The binder covers a largely helical surface of its target, an Acb2/Tad1 hairpin domain-containing protein, where aliphatic and aromatic side chains lie among polar ones. It is a 78-residue minibinder with four helices.

Target sequence: MSTFASSVSTKDIDHRFDFHPATTIEKRNDHASIRETLKHVAHFIDANVPPGREKSLAITHLEEAMFWGNAAIARNQESQ

Starting binder: SGEEILGMLEDIFENAENIVFVWMAFVGASALKGAAEISGDKKLAKKIKKLKKRMKKKLDANEHKLQLRMQEEVKRLS

Computed backbone of the complex, before any changes:
Amino acid sequence: MSTFASSVSTKDIDHRFDFHPATTIEKRNDHASIRETLKHVAHFIDANVPPGREKSLAITHLEEAMFWGNAAIARNQESQ
Amino acid sequence: SGEEILGMLEDIFENAENIVFVWMAFVGASALKGAAEISGDKKLAKKIKKLKKRMKKKLDANEHKLQLRMQEEVKRLS
Repeated sequence: MSTFASSVSTKDIDHRFDFHPATTIEKRNDHASIRETLKHVAHFIDANVPPGREKSLAITHLEEAMFWGNAAIARNQESQ
Repeated sequence: SGEEILGMLEDIFENAENIVFVWMAFVGASALKGAAEISGDKKLAKKIKKLKKRMKKKLDANEHKLQLRMQEEVKRLS
């Protein structure tokens, strides 16, 4: 079913949620699982929400949660 | 599909040993619910609301621990 997603928006979301150049990707499966899940939420928002400030903020909040949460977990795991 | 994503969020919630993962899943669930409401999928939105209530109960029970972890990370980045 056609939605608001485009090739440009799809690639932007993939870039924001897939690549972290400094990451060796998965210290643990938990990090990969939550990242993939939040990426799927972002794609759902992209497909189902019209363009606008609310859409952009929702996707940004997901990215921020991924960044801050993973940083907090990664720092704790490094001291172990 | 929204139903599949809901299942993924629930799996993370049920298997999370670290409260930060529950918080991340809660943020994801909140965003998914909003999108479901905007798209008119009321059945999906109600299912997400039920999951969010379970997540919030666990987050509230662990509020002090979560606040400490997030505050420490903000400090280190400022």

All structures and binding effects here are computed, and none is measured. Target residues are labelled as such; all others belong to the binder. Each candidate is compared with the working design, the best so far.

## Candidate 1

Problem: Does E17K/R69L/E73S bind better or worse than the starting design?

Solution: Far worse; predicted binding drops sharply. E73, on helix 4, rests against target W68, A71 and A72, which serine may be too short to reach. R69 grazes target N76, and loop residue E17 has no steady partner. The variant cannot be placed reliably, so the cause stays open.

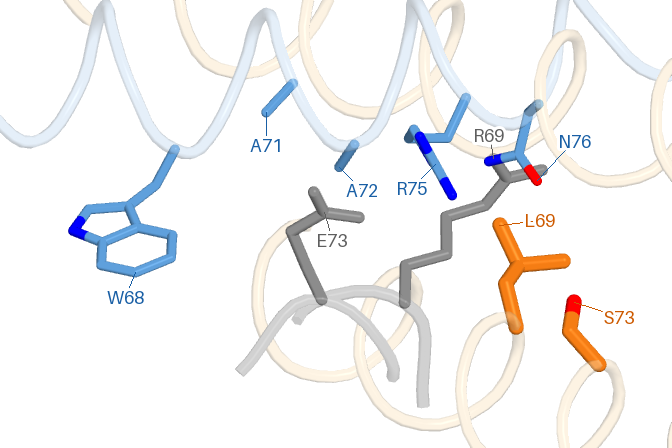
E73S/R69L overlaid on the earlier pose near target W68, A72 and N76, with old side chains gray, new ones orange and target residues blue. The close-ups each come from a single predicted structure, whose polar contacts are dashed; the discussion ignores those that don't recur across predictions.

## Candidate 2

Problem: Is F21Y/A35V/R76E worth making?

Solution: Probably not; binding is predicted to fall. On helix 2, F21 meets target D30, H31, I34 and I73, while A35 meets target F44 and I45. An added hydroxyl or branch may fit poorly, outweighing any relief of repulsion between R76 and target R75. The new pose is uncertain.

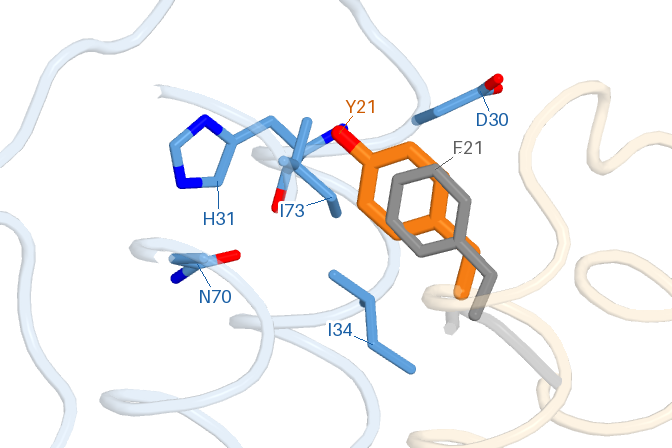
F21Y beside target D30, H31, I34 and I73.

## Candidate 3

Problem: Would E17K/F21Y/E73T help or hurt?

Solution: Hurt badly, by prediction. Tyrosine again adds polarity near target I34 and I73, and threonine shortens the side chain facing target W68. Without a dependable pose, neither explanation can be confirmed.

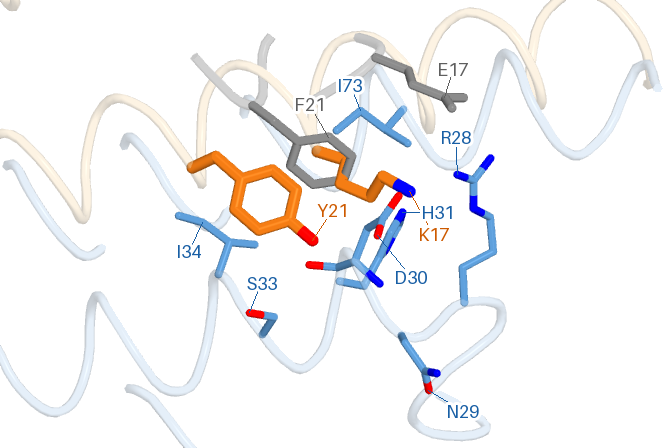
F21Y/E17K overlaid on the earlier pose near target D30, H31, I34 and I73.

## Candidate 4

Problem: Is G2S/M8K/V20T affinity-enhancing, affinity-reducing or neutral?

Solution: Affinity-reducing, as modelled. G2 skims target F44, M8 lies against target T37 and H40, and V20 covers target G69 and I73. Polar replacements may weaken this packing, although their placement is unresolved.

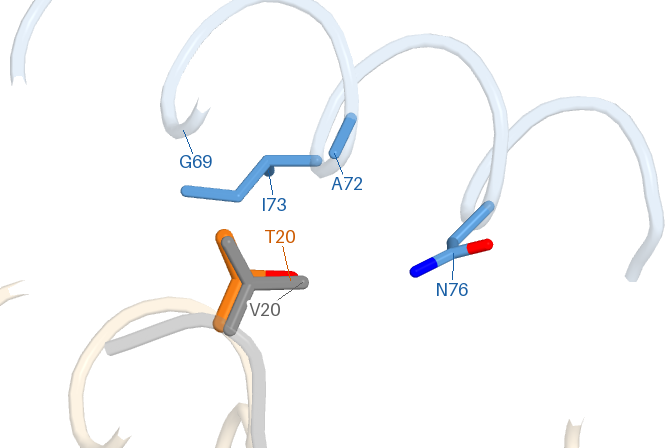
V20T beside target G69, A72 and I73.

## Candidate 5

Problem: If I order I5F/W23F/L44V, should I expect better or worse binding?

Solution: Far worse, the prediction says. I5 nestles among target H40, V41 and F44, where a rigid ring might crowd. The other edits shrink W23, against target A65, and L44, at the edge of target F44. No trustworthy pose emerges to separate these effects.

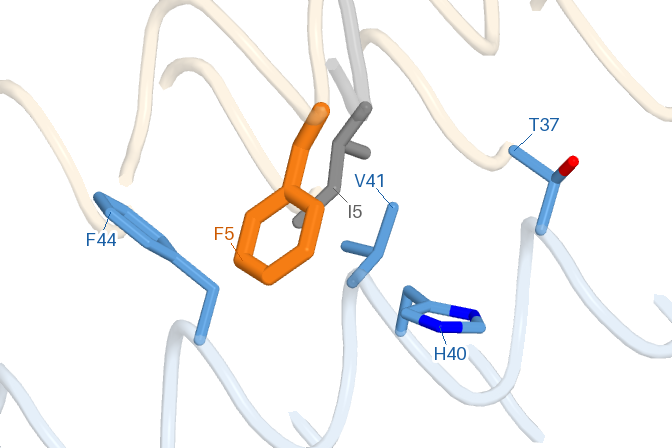
I5F beside target H40, V41 and F44.

## Candidate 6

Problem: I'm considering W23I/A31M/A35L. Is it worth it?

Solution: Probably not; a large loss is predicted. A31 faces target L62, and A35 faces target F44 and I45. Alanines let helices approach closely, so enlarging them could push helix 2 away. Losing the W23 ring may also matter; the resulting geometry is unclear.

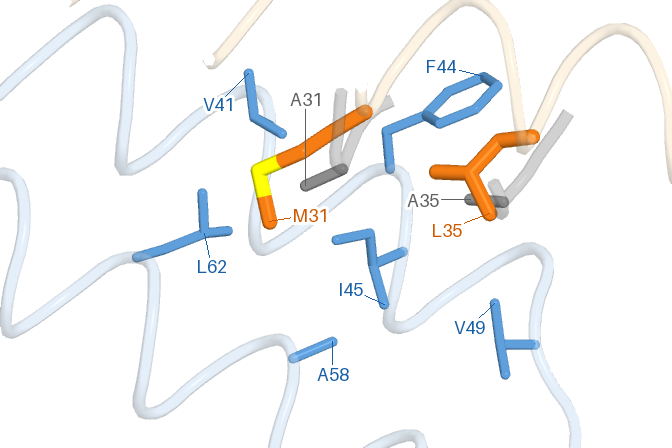
A35L/A31M beside target F44, I45 and L62.

## Candidate 7

Problem: Would L32T help or hurt the interaction?

Solution: Neither, really, in the model. Threonine keeps leucine's contact with target F44, and binder L44 settles against that ring too. Position 32 seems to tolerate a smaller, more polar residue, but the edit is not kept.

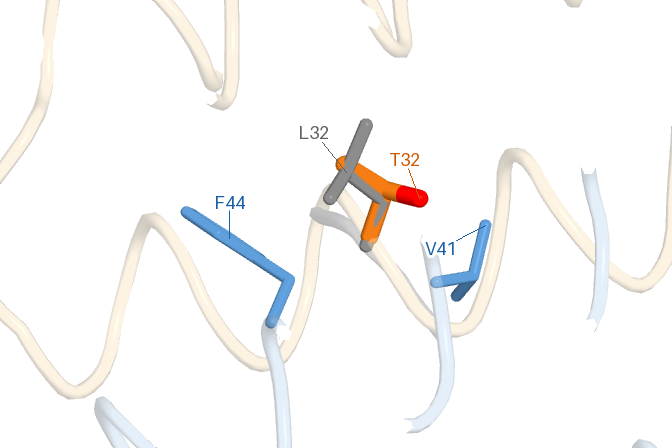
L32T beside target V41 and F44.

## Candidate 8

Problem: How should G2I be classified?

Solution: As affinity-reducing, by prediction. G2 only brushes target F44, so its contacts explain little, and the variant's position is uncertain. A branched side chain might crowd the target or disturb the start of helix 1.

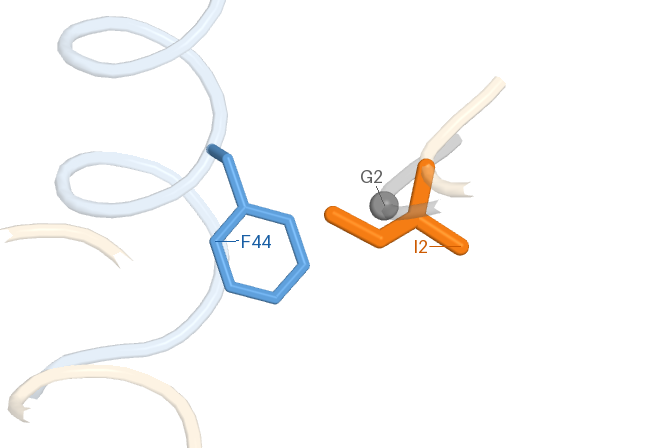
G2I beside target F44.

## Candidate 9

Problem: Does I12H/N18E/W23F bind better or worse than the working design?

Solution: Worse; computed binding drops. I12 sits against target I34 and T37, a patch that may suit hydrocarbon better than polar histidine. Changing N18, near target I73, or W23 could also contribute, and no reliable pose settles it.

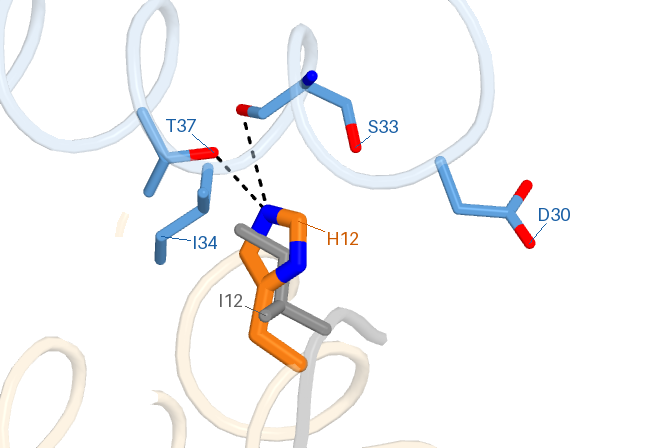
I12H beside target S33, I34 and T37.

## Candidate 10

Problem: Is I5F/M8Y/L44V worth trying?

Solution: Probably not; binding is predicted to fall steeply. Two aromatic rings replace aliphatic side chains where helix 1 meets target T37, H40, V41 and F44. Crowding is plausible, though the pose is undetermined and I5F is never tested apart from L44V. The starting binder remains the working design.

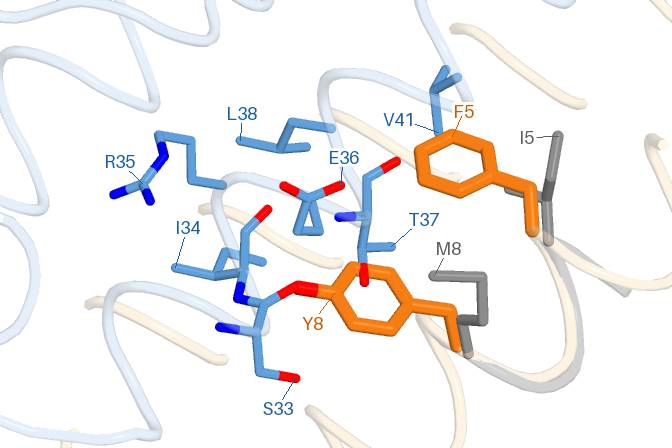
I5F/M8Y overlaid on the earlier pose near target E36, T37 and V41.

## Candidate 11

Problem: Would R69E help or hurt?

Solution: Help, according to the prediction. Arginine only grazes target N76, whereas glutamate lightly touches target A72, R75 and N76. The charge reversal plausibly suits the positive target R75, although no salt bridge is seen. R69E enters the working design.

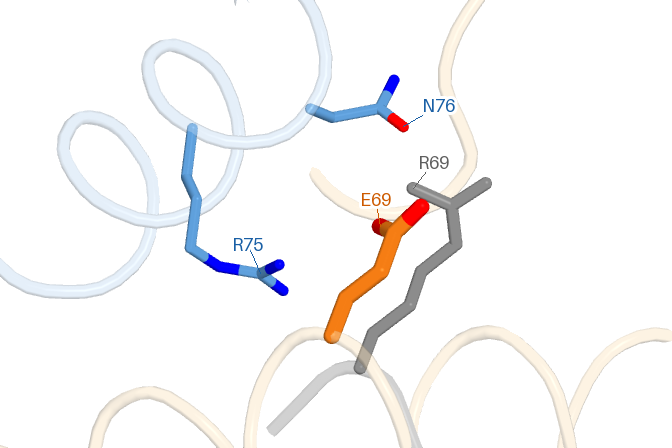
R69E beside target R75 and N76.

## Candidate 12

Problem: Does E17K/Q67P/E73Q enhance affinity, reduce it or leave it unchanged?

Solution: It enhances predicted affinity, though the contacts do not explain why. Loop positions 17 and 67 have no steady partner before or after, and Q73 gives up glutamate's now faint contact with target A71, A72 and R75. Proline might stiffen its loop, but no edit is isolated. All three carry forward.

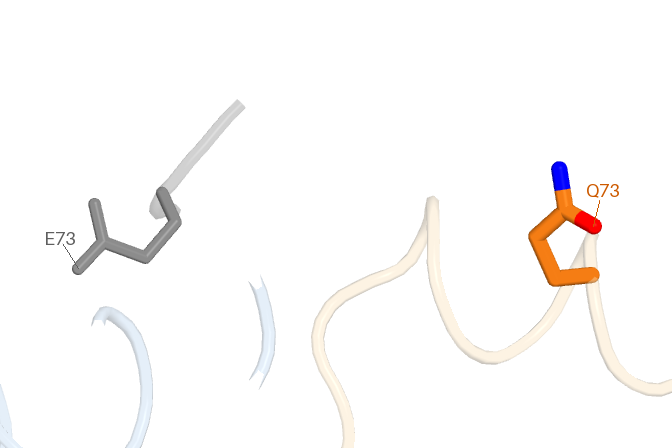
E73Q with the old binder overlaid on the new pose and no target residue near enough to draw.

## Candidate 13

Problem: Would M8E/V20Q/A36I give me a better or worse binder?

Solution: Worse; modelled binding drops. E8 hydrogen-bonds to target T37 and H40, I36 leans on target F44, and W23 takes over the target G69 contact that Q20 loses. Meanwhile S39, L44 and M70 lose their packing against target N48, F44 and W68, respectively. The new hydrogen bonds apparently cannot repay those scattered losses.

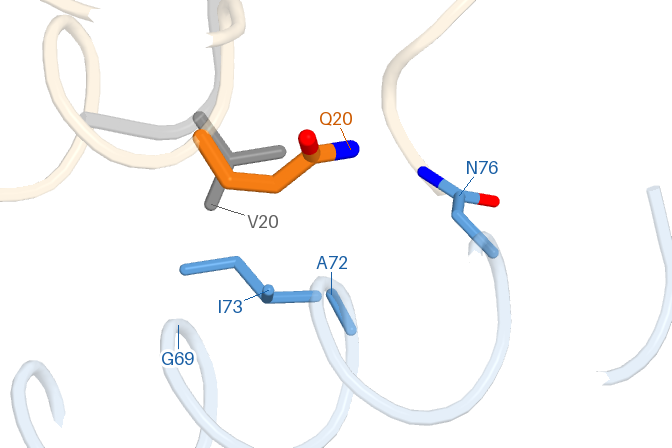
V20Q beside target G69, A72 and I73.

## Candidate 14

Problem: Is G7A/F13L/L32F worth making?

Solution: Probably, yes; a gain is predicted. F32 meets target V41 and F44, as leucine does in the working design, but its ring may fill the space better. M8 also reaches target E36. Positions 7 and 13 make no steady target contact, though alanine could stabilize helix 1. The edits share the credit, and all are kept.

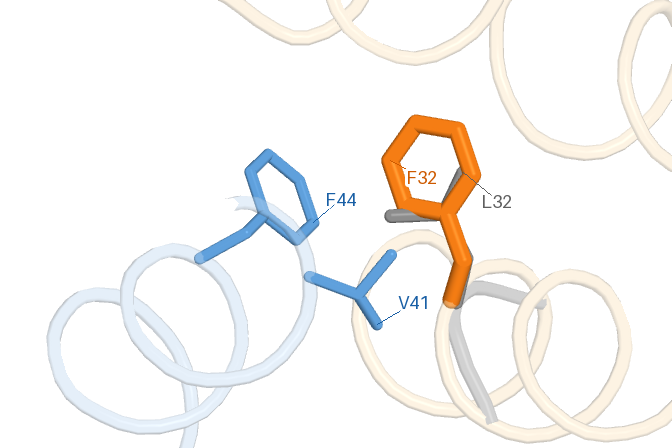
L32F beside target V41 and F44.

## Candidate 15

Problem: Would A35L alone help or hurt?

Solution: Hurt, with a large predicted loss. Leucine retains target F44 and I45 and adds target N48, but A31, F32 and I38 lose target L62, V41 and V49, respectively. The extra bulk seems to act as a wedge under helix 2, and the edit is dropped.

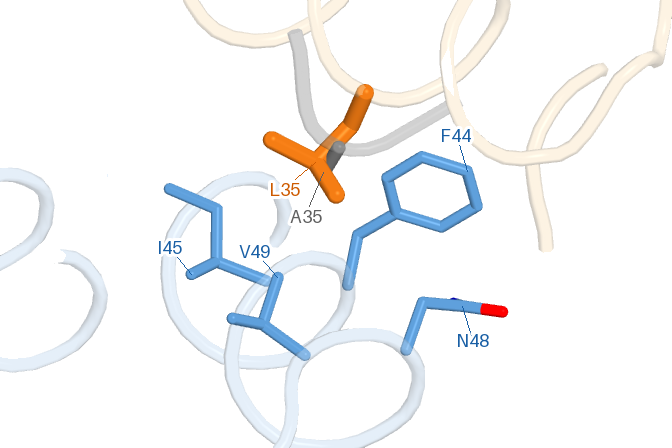
A35L beside target F44, I45, N48 and V49.

## Candidate 16

Problem: Is L9Y/A16I/F21V enhancing, reducing or neutral for affinity?

Solution: Reducing, as computed. Y9 adds contact with target V41, and I16 skims target D30 and S33. However, V21 keeps only target I34, surrendering target D30, H31 and I73. A backbone hydrogen bond that K17 makes to target D30 in the working design also disappears. Losing the ring is a likely but unproven cause. None of these edits is kept.

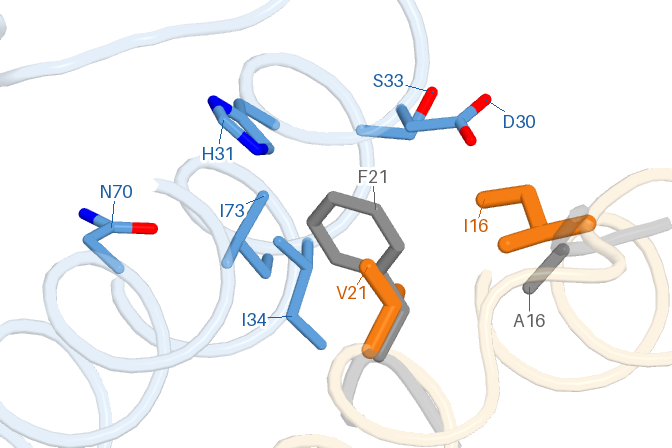
F21V/A16I beside target D30, H31, I34 and I73.

## Candidate 17

Problem: Does M8Q/V20I/A35M bind better or worse than the working design?

Solution: Worse; predicted binding drops. Q8 hydrogen-bonds to target H40 but leaves target E36, E4 gains target H40, and I20 keeps valine's partners. M35 extends to target V49, while I38 loses that contact and S39 loses target N48. Bulk at position 35 may again displace its neighbours. The working design stands.

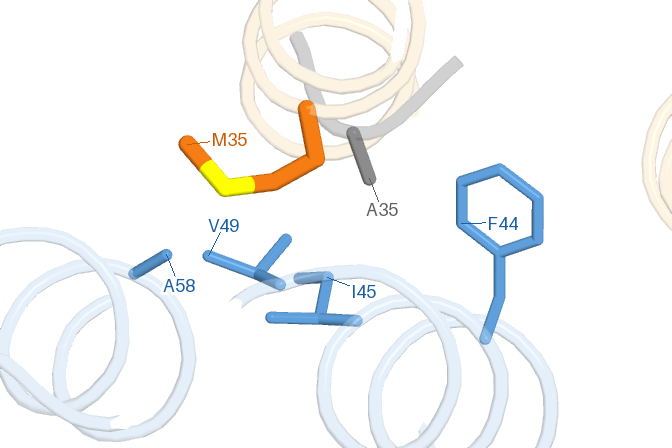
A35M beside target F44, I45 and V49.

## What the target wants

The best design carries G7A/F13L/E17K/L32F/Q67P/R69E/E73Q. It is predicted to bind far better than the start, with a confidently modelled interface.

Final binder: SGEEILAMLEDILENAKNIVFVWMAFVGASAFKGAAEISGDKKLAKKIKKLKKRMKKKLDANEHKLPLEMQEQVKRLS

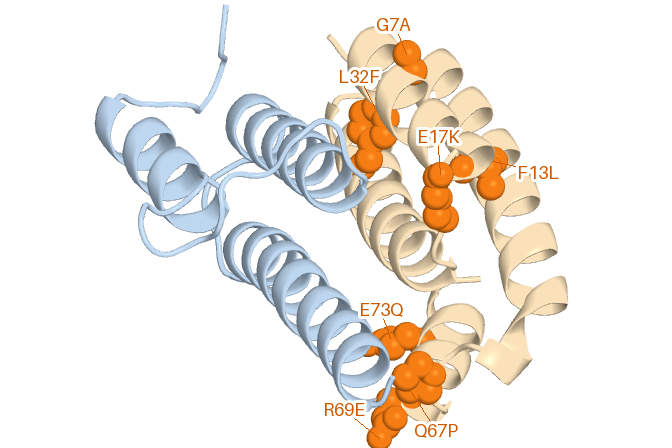
The final complex, with the target pale blue, the binder pale orange and side chains that differ from the start as orange spheres.

The predictions favor a hydrophobic face built from helices 1 and 2. Aliphatic I5, M8, L9 and I12 follow the target helix from S33 to F44. V20, W23, M24 and V27 cover the region around target A65 and G69, while the F21 ring bridges target I34 and I73. Position 32 is permissive, with phenylalanine belonging to an improved combination. On helix 4, M70 meets target W68, and glutamate is favored over arginine at position 69, near target R75.

Above all, the predictions favor keeping alanine at position 35, since every candidate that enlarges it fares worse. More tentatively, because these edits come in groups, they discourage replacing F21 or W23, adding rings at positions 5 and 8, and putting polar residues at 8, 12 and 20. A new local contact is not expected to help when it costs the surrounding packing.